Minibinder replacements against Mediator subunit 11

The target was Mediator of RNA polymerase II transcription subunit 11 from Plasmodiophora brassicae.

Target sequence: MAEGVRQRAQQQAMTIEACLENLFTTASHVLLDSNDPNDQNKLALFNSLTKFETQCDSLTLYLQNHFRKLELEKAKFKGPENDPAGVASFTKYVERQEAAAAVEAILGPDLALARSRRRM

Starting binder sequence: MIKRIEEKLKEISAKADSSKSGKGKELAKLLQLVIEYYKIVIKNPKDTELIKQTRRQIRKVFRKI

Backbone model:
């Protein structure tokens, strides 16, 4: 579960970064072609921007939904006496915290922090 | 990967500054906003208002191009 969330978030981030490189390519075409009578370069820029935004929205919703699930699991865990499956609920909570940490490693400014988290 | 993308922004911004137009300035601003938006998604995906605000700024700048 935790590795699945991290792996998916990393894959989506790689997809977004590819969209960014394409966006820079279409932007350079708009810059170099000061006379674009058919708006072909501007349309290509718009399409690449739209793809980038769509992929960012997908990752944003995925991460927000994952964090919402973690908050719901945390709210369910009130202690063993109020939760007949308290041990199972706590185990799931720990798995969700590890998944959140994996997502935060994607956010980290360096790869060394992400590698430290993975070795645990 | 963000460092490589920011270096590409510097290259395009330099070309935009040496080119003839206000289009170049708006393109550089667009790309800067796009990188900032990506950083927000990675670092603060819960900050819905900042995401919305940055998205509006991106669209506003694009309309000037």
């Amino acid at each position: 579960m935790a590795e699945g969330v991290r792996q998916r978030a990393q894959q989506q981030a790689m997809t977004i970064e590819a969209c960014l490189e394409n966006l820079f390519t279409t932007a350079s075409h708009v810059l170099l072609d000061s006379n674009d009578p058919n708006d072909q370069n501007k349309l290509a820029l718009f399409n690449s921007l739209t793809k980038f935004e769509t992929q960012c929205d997908s990752l944003t919703l995925y991460l927000q939904n994952h964090f919402r699930k973690l908050e719901l699991e945390k709210a369910k865990f009130k202690g063993p006496e109020n939760d007949p499956a308290g041990v199972a609920s706590f185990t799931k909570y720990v798995e969700r915290q590890e998944a959140a940490a994996a997502v935060e490693a994607i956010l980290g400014p360096d790869l060394a922090l992400a590698r430290s988290r993975r070795r645990m | 990967m963000i460092k490589r993308i920011e270096e590409k922004l510097k290259e395009i911004s330099a070309k935009a500054d040496s080119s003839k137009s206000g289009k170049g300035k708006e393109l550089a601003k667009l790309l800067q906003l796009v990188i900032e938006y990506y950083k927000i998604v990675i670092k603060n995906p819960k900050d819905t208002e900042l995401i919305k605000q940055t998205r509006r700024q991106i669209r506003k700048v694009f309309r000037k191009i």

All structures and binding outcomes here are predictions, with no measurements behind them.

Round 1 made V41→Q/K43→Y in the starting binder, which served as the parent sequence until bettered. In helix 2, V41 had packed against target L59, while K43 had no stable contact. Put simply, the pair was predicted to make the binder stick far less tightly. Q41 hydrogen-bonded to target D57 and T60, Y43 reached target L111 and A114, and the binder shifted. The new contacts apparently could not offset lost packing on target F24, L59 and F52.

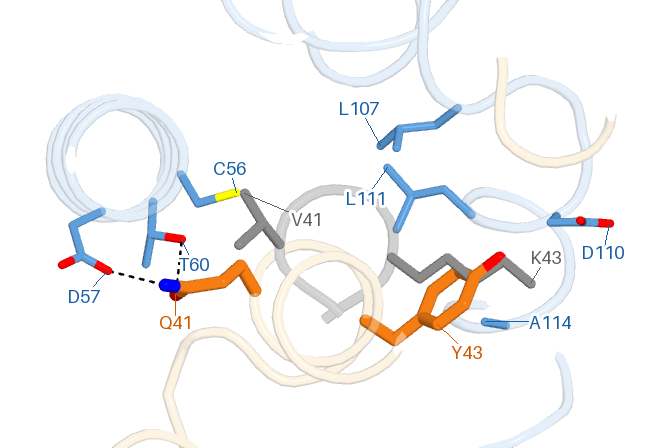
V41→Q/K43→Y near target C56, D57, T60, L111 and A114, with old side chains gray, new ones orange and target residues blue. Dashes in these pictures mark polar contacts in a single prediction; the text goes by what most predictions agree on, which may be fewer bonds.

Round 2 tried L9→V/Y38→M. L9 in helix 1 had touched target F24; Y38 in helix 2 had packed against target I16, E17, L20 and F52 and hydrogen-bonded to E17. The replacements likely disfavored complex formation. V9 still met target F24, but M38 kept only target L20. Methionine has neither tyrosine's broad ring nor its hydroxyl, which may explain the loss.

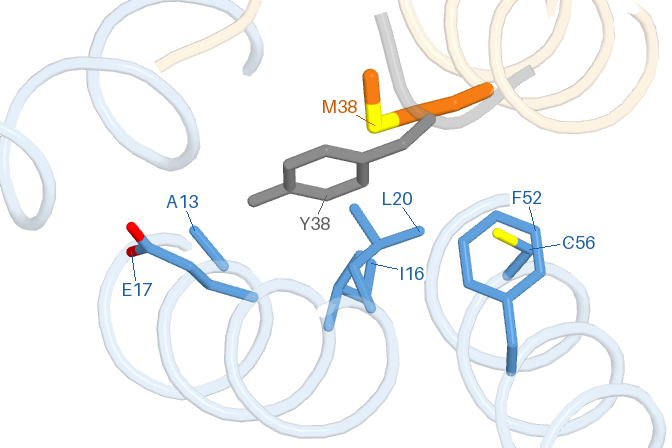
Y38→M with target I16, E17, L20 and F52.

Round 3 tested L27→V/I51→A. L27 in helix 2 had rested on target A27, V30 and L31, while I51 in helix 3 only grazed target T60 and Q64. Under this variant, predicted interaction with the target was essentially unaffected, and the parent sequence stayed. V27 retained target A27 and L31, and A51 had no lasting contact. A smaller hydrophobic residue seemed sufficient at both positions.

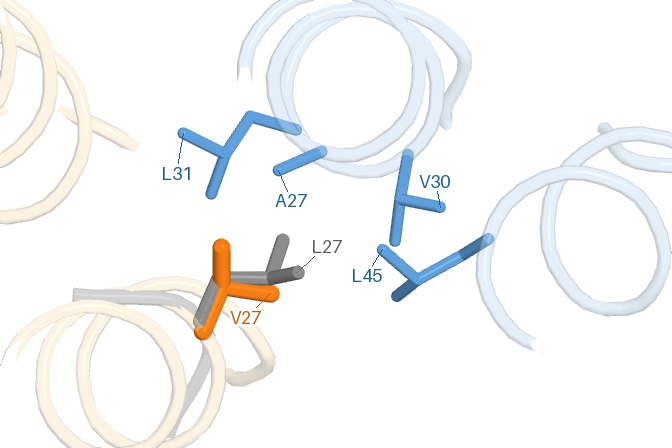
L27→V with target A27, V30 and L31.

Round 4 introduced L30→I/L31→P in helix 2, where L30 had contacted target L45 and L31 had covered target F24 and A27. Against the target, the variant showed a large loss in predicted affinity. I30 merely brushed target L23, P31 kept only target F24, and the hydrogen bond from Y38 to target E17 disappeared. Proline cannot donate a backbone hydrogen bond and may have distorted this central helix, though it was not tested alone.

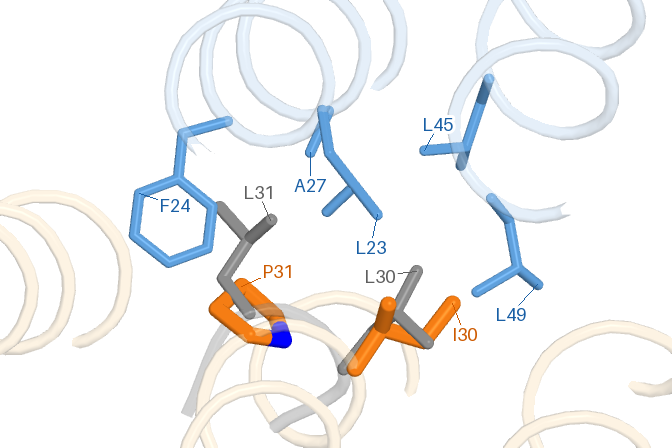
L30→I/L31→P with target L23, F24, A27 and L45.

Round 5 made Y37→I/Y38→K. Y37 had packed on target F52 and C56 and hydrogen-bonded to target D57, while Y38 spanned target I16, E17, L20 and F52. In the model, the pair made the binder stick less tightly. I37 held only target F52. K38 kept target L20, reached L107 and L111, and bonded to the backbone of target L107 and P109. These contacts seemed a poor exchange for the rings and their hydrogen bonds to acidic side chains.

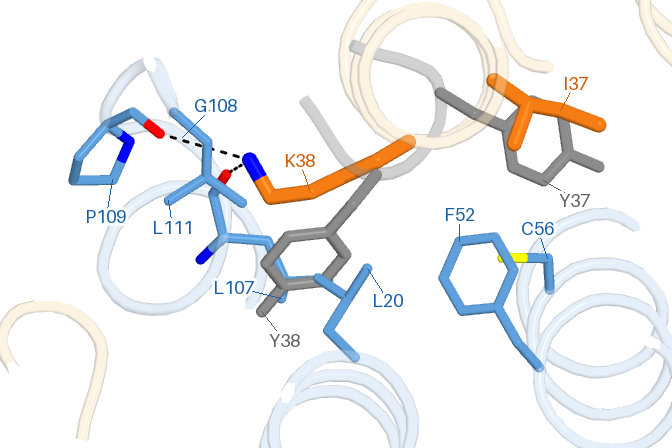
Y37→I/Y38→K with target L20, F52, C56, L107, P109 and L111.

Round 6 tried K8→E/F62→Y. K8 in helix 1 had formed a salt bridge with target E21 and touched F24; F62 in helix 3 had sat against target K42, L45, F46 and L49. The pair likely left complex formation unaffected and was not retained. E8 still touched target F24 but faced the like charge of E21, while Y62 preserved its packing and bonded to the backbone of target K42. Either the salt bridge mattered little or the two effects cancelled.

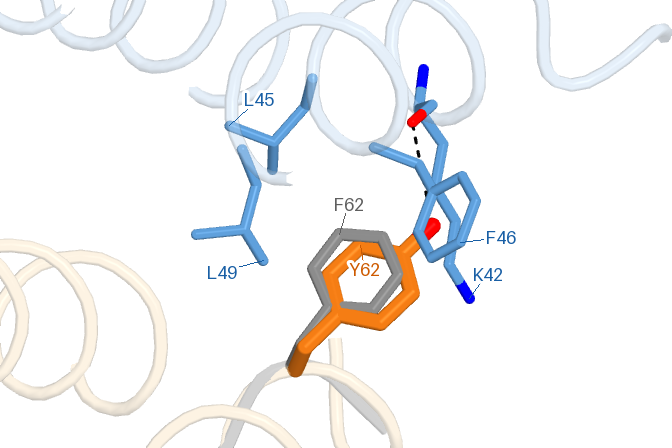
F62→Y with target K42, L45, F46 and L49.

Round 7 tested K15→S/L30→M. K15 in helix 1 had scarcely reached target L31, and L30 had packed on target L45. With this variant, the modelled interaction was about the same, so the parent sequence stood. S15 remained marginal and M30 still met target L45, suggesting that a flexible hydrophobic chain could stand in for leucine there.

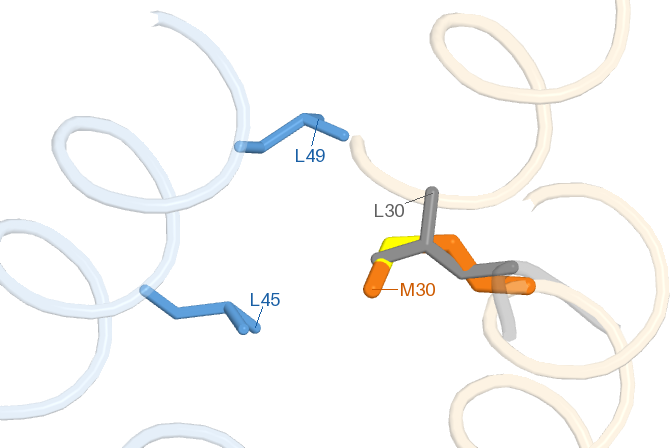
L30→M with target L45 and L49.

Round 8 introduced M1→L/Y38→F. The terminal M1 had touched target E17, the residue bound by the Y38 hydroxyl. The computed result was a large loss in affinity. L1 kept that contact and added a backbone hydrogen bond to target D110. F38 retained target I16 and F52 but lost E17 and L20. The hydroxyl may have anchored the ring, although M1→L could also have contributed.

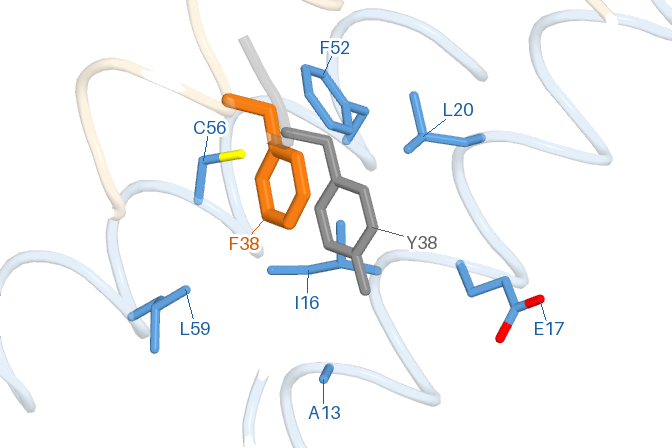
Y38→F with target I16, E17, L20 and F52.

Round 9 made the loop replacements K20→H/P45→Q. K20 had no regular partner, whereas P45 had packed on target L63 and made a backbone hydrogen bond to target Q64. Simply put, the binder was predicted to stick less tightly. Neither new residue held a contact, though binder N44 moved against target L63 and F67. Proline's rigid ring had probably helped seat the loop after helix 2.

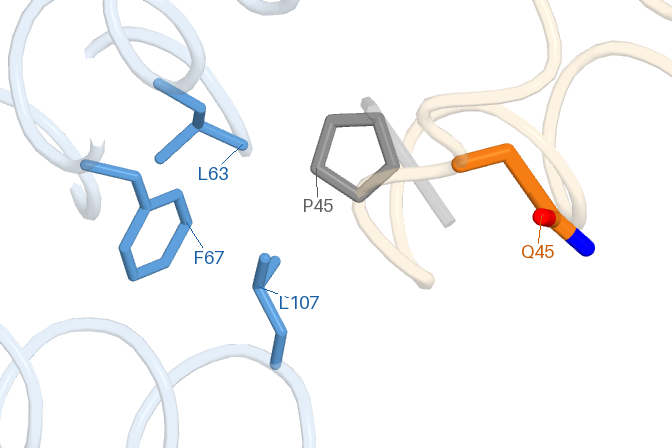
P45→Q with target L63 and F67.

Round 10 tried I12→V/L27→P. I12 in helix 1 had touched target F24, and L27 had lain on target A27, V30 and L31. These replacements likely disfavored complex formation. V12 met target L31 instead, P27 lost target A27, and Y38 lost hold of target E17. Since valine had been tolerated at 27, proline's effect on the helix was a likelier cause than its small size, with the share of I12→V unknown.

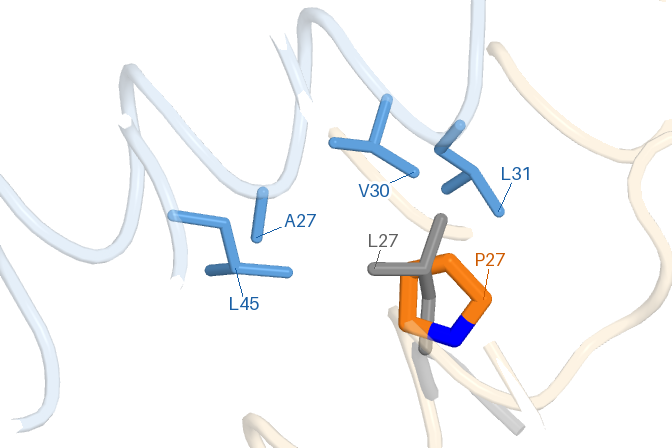
L27→P with target A27, V30 and L31.

Round 11 tested I5→W/I42→L. I5 in helix 1 had packed against target E17, L20 and F24, and I42 in helix 2 against target L107. Under this variant, interaction with the target was predicted to be favored, and it became the parent sequence. W5 kept those partners and added target E21, while L42 still met target L107. The broad indole ring, whose NH could also hydrogen-bond to target E17, probably covered this patch better than isoleucine.

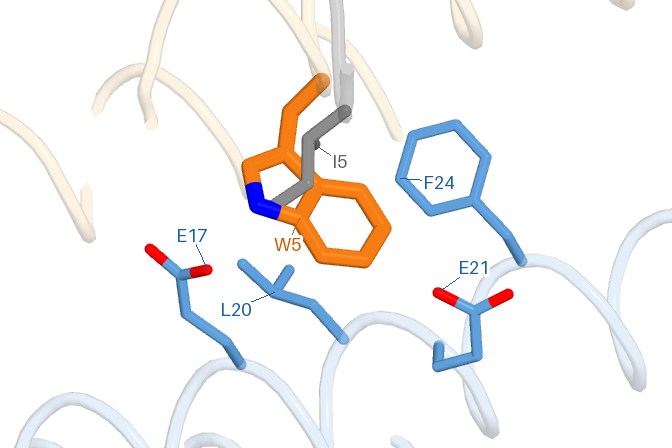
I5→W with target E17, L20, E21 and F24.

Round 12 introduced V41→A/R55→I. V41 had packed on target C56 and L59, and R55 in helix 3 had formed salt bridges with target E53 and D57. The variant showed no real change in predicted affinity and was not carried forward. A41 only skimmed the surface and I55 had no persistent contact, while Y37, P45 and I51 gained packing on target E53 or T60. The salt bridges appeared dispensable, perhaps because this packing compensated.

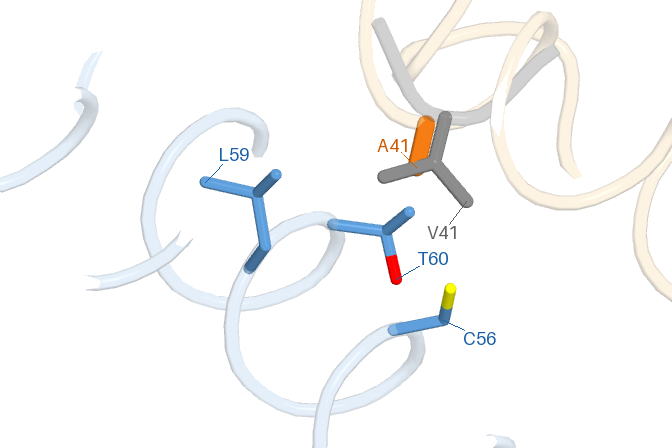
V41→A with target C56, L59 and T60.

Round 13 made L42→E/I65→L. L42 had touched target L107, and the terminal I65 had lightly brushed target V30 and K42. The pair was expected to make the binder stick less tightly. E42 found no partner, L65 stayed peripheral, and the binder shifted, losing packing on target L45, E17 and C56. A carboxylate was probably ill suited to a position facing leucine.

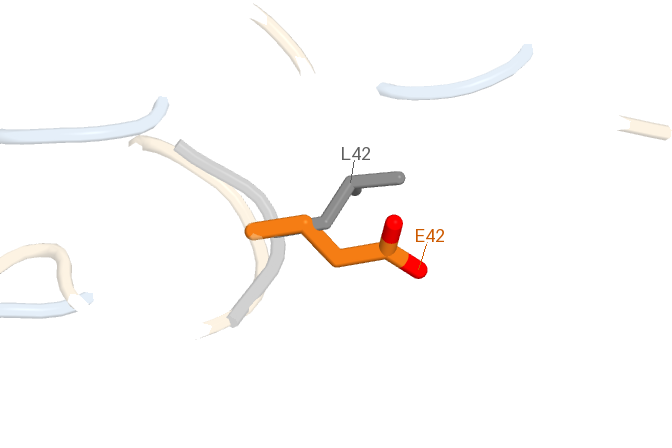
L42→E with the old binder laid onto the new pose and no target residue near enough to draw.

Round 14 tried M1→L/I12→R. M1 had rested on target E17, and I12 now only grazed target F24, S28 and L31. The pair likely disfavored complex formation strongly. L1 kept its contact and R12 packed on target F24 and bonded to its backbone, but binder R4 lost a salt bridge to target E21. The contacts did not explain so large a drop. A charge beside hydrophobic residues may have been costly, but M1→L had also accompanied the large loss in round 8.

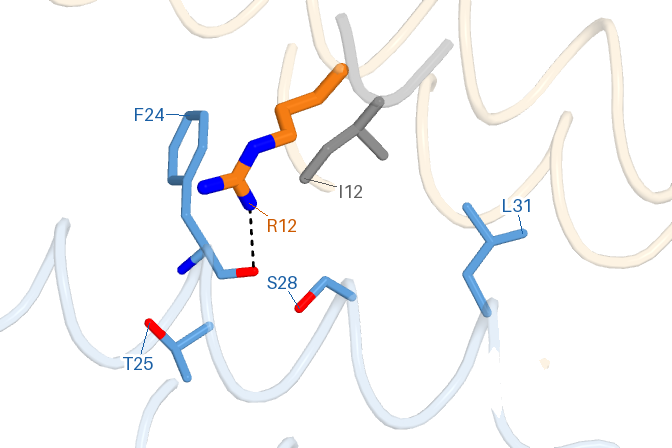
I12→R with target F24, S28 and L31.

Round 15 tested K8→R/K23→R. K8 had paired with target E21 and touched F24, while K23 in helix 2 had hardly reached target V30. The modelled interaction was favored under this variant, which became the parent sequence. R8 kept the lysine's contacts. R23 packed on target V30 and formed a salt bridge with target D39, despite the like charge of target K42 nearby. Arginine's longer reach at 23 was a plausible cause, though neither replacement was isolated.

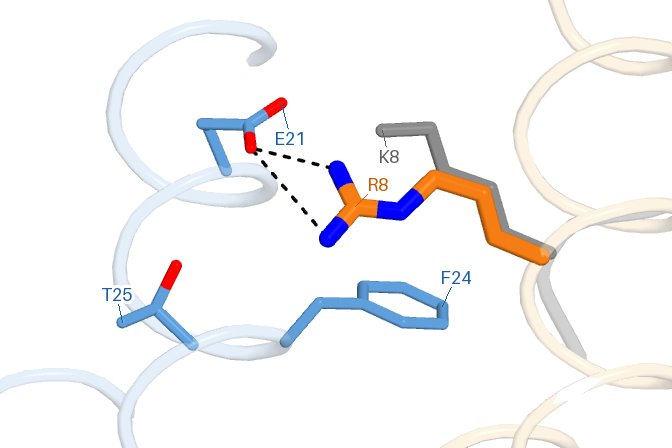
K8→R with target E21, F24 and T25.

Round 16 introduced W5→L/V34→S. W5 had covered target E17, L20, E21 and F24 and hydrogen-bonded to E17; V34 in helix 2 had packed on target L23 and F52. The calculation gave a loss in affinity. L5 lost target E17, and S34 lost target L23. Both replacements removed hydrophobic bulk, and serine put a polar group against a nonpolar patch, so either could have been responsible.

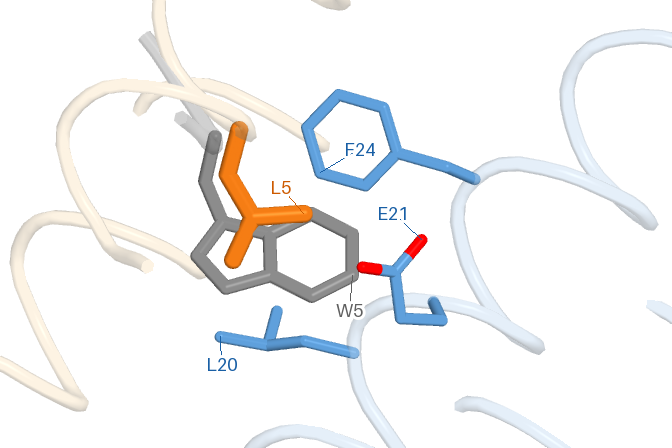
W5→L with target L20, E21 and F24, the old binder laid onto the new pose.

Round 17 made V34→S/V41→I, where the valines had contacted target L23 and F52, and target C56 and L59, respectively. Put simply, the binder was predicted to stick less tightly. I41 kept its partners, but S34 again lost target L23, and Y38 came away from target L20 and F52. The recurrence pointed to serine, although the larger isoleucine might also have disturbed the fit.

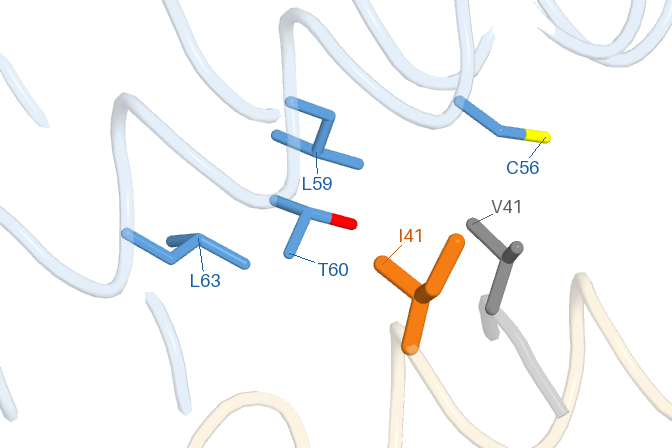
V41→I with target C56 and L59.

Round 18 tried W5→L/K46→N. W5 had spanned target E17, L20, E21 and F24, and the loop residue K46 had leaned on target F67. The pair likely disfavored complex formation. N46 still touched target F67, whereas L5 kept only target L20 and F24. New hydrogen bonds from R8 to target E21 and T25 apparently could not replace the indole.

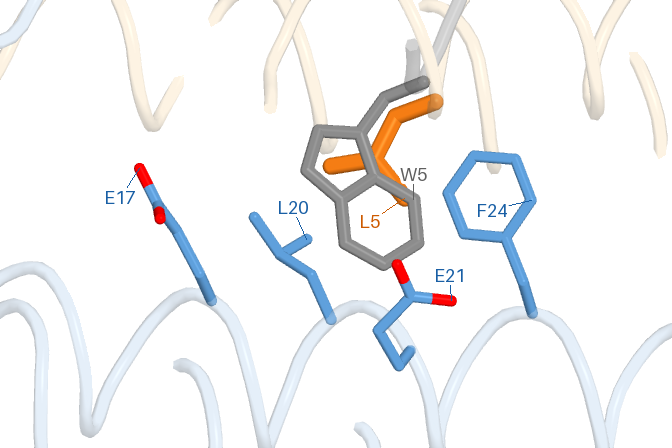
W5→L with target E17, L20, E21 and F24.

Round 19 tested K46→N/T48→N. K46 had packed on target F67, and T48 in helix 3 had just reached target Q64. Predicted interaction was essentially unaffected, and the parent sequence remained. N46 made only glancing contact, while N48 hydrogen-bonded to target Q64. This tolerance suggested that W5→L had caused the loss in round 18, unless N48 was compensating here.

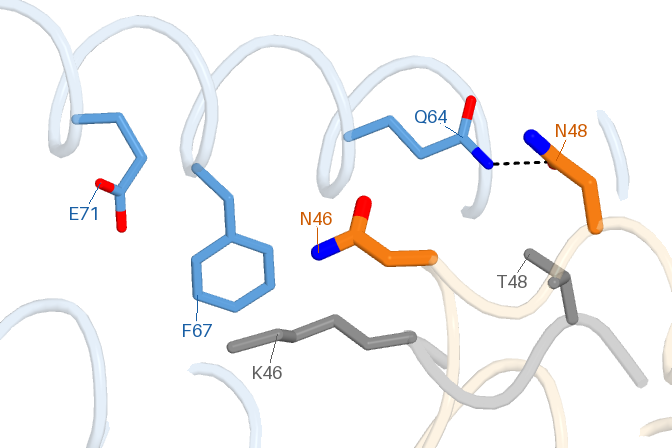
K46→N/T48→N with target Q64 and F67.

The best design overall came from round 15 and carried I5→W/K8→R/K23→R/I42→L. It had a confidently modelled interface and was predicted to bind better than the start.

Final binder sequence: MIKRWEERLKEISAKADSSKSGRGKELAKLLQLVIEYYKIVLKNPKDTELIKQTRRQIRKVFRKI

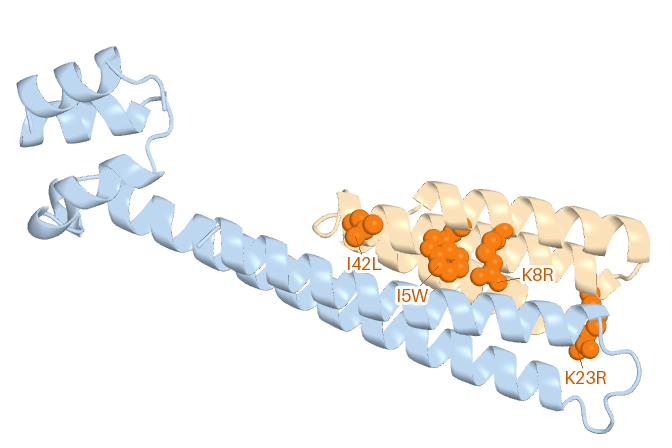
The whole final complex, with the target pale blue, the binder pale orange and side chains differing from the start as orange spheres.

The predictions favored a hydrophobic face edged with groups that bond to the target's acidic residues. Binder W5 and Y38 appeared central, each offering an aromatic ring to the patch around target L20 and a hydrogen-bond donor to target E17. Helix 2 was best served by nonpolar residues at 27, 30, 31, 34 and 42, with Y37 against target F52 and D57, a small nonpolar residue at 41, and P45 in the following loop. Phenylalanine or tyrosine at 62 covered target L45, F46 and L49. Arginines at 8 and 23, facing target E21 and D39, were favored together, while binder positions 15, 46, 48, 51 and 55 tolerated change.

The predictions argued against proline within helix 2, polar or charged residues at 12, 34, 41 and 42, shrinking W5, replacing Y38 and possibly M1→L. Because replacements always came in pairs, these single-position preferences remained inferences.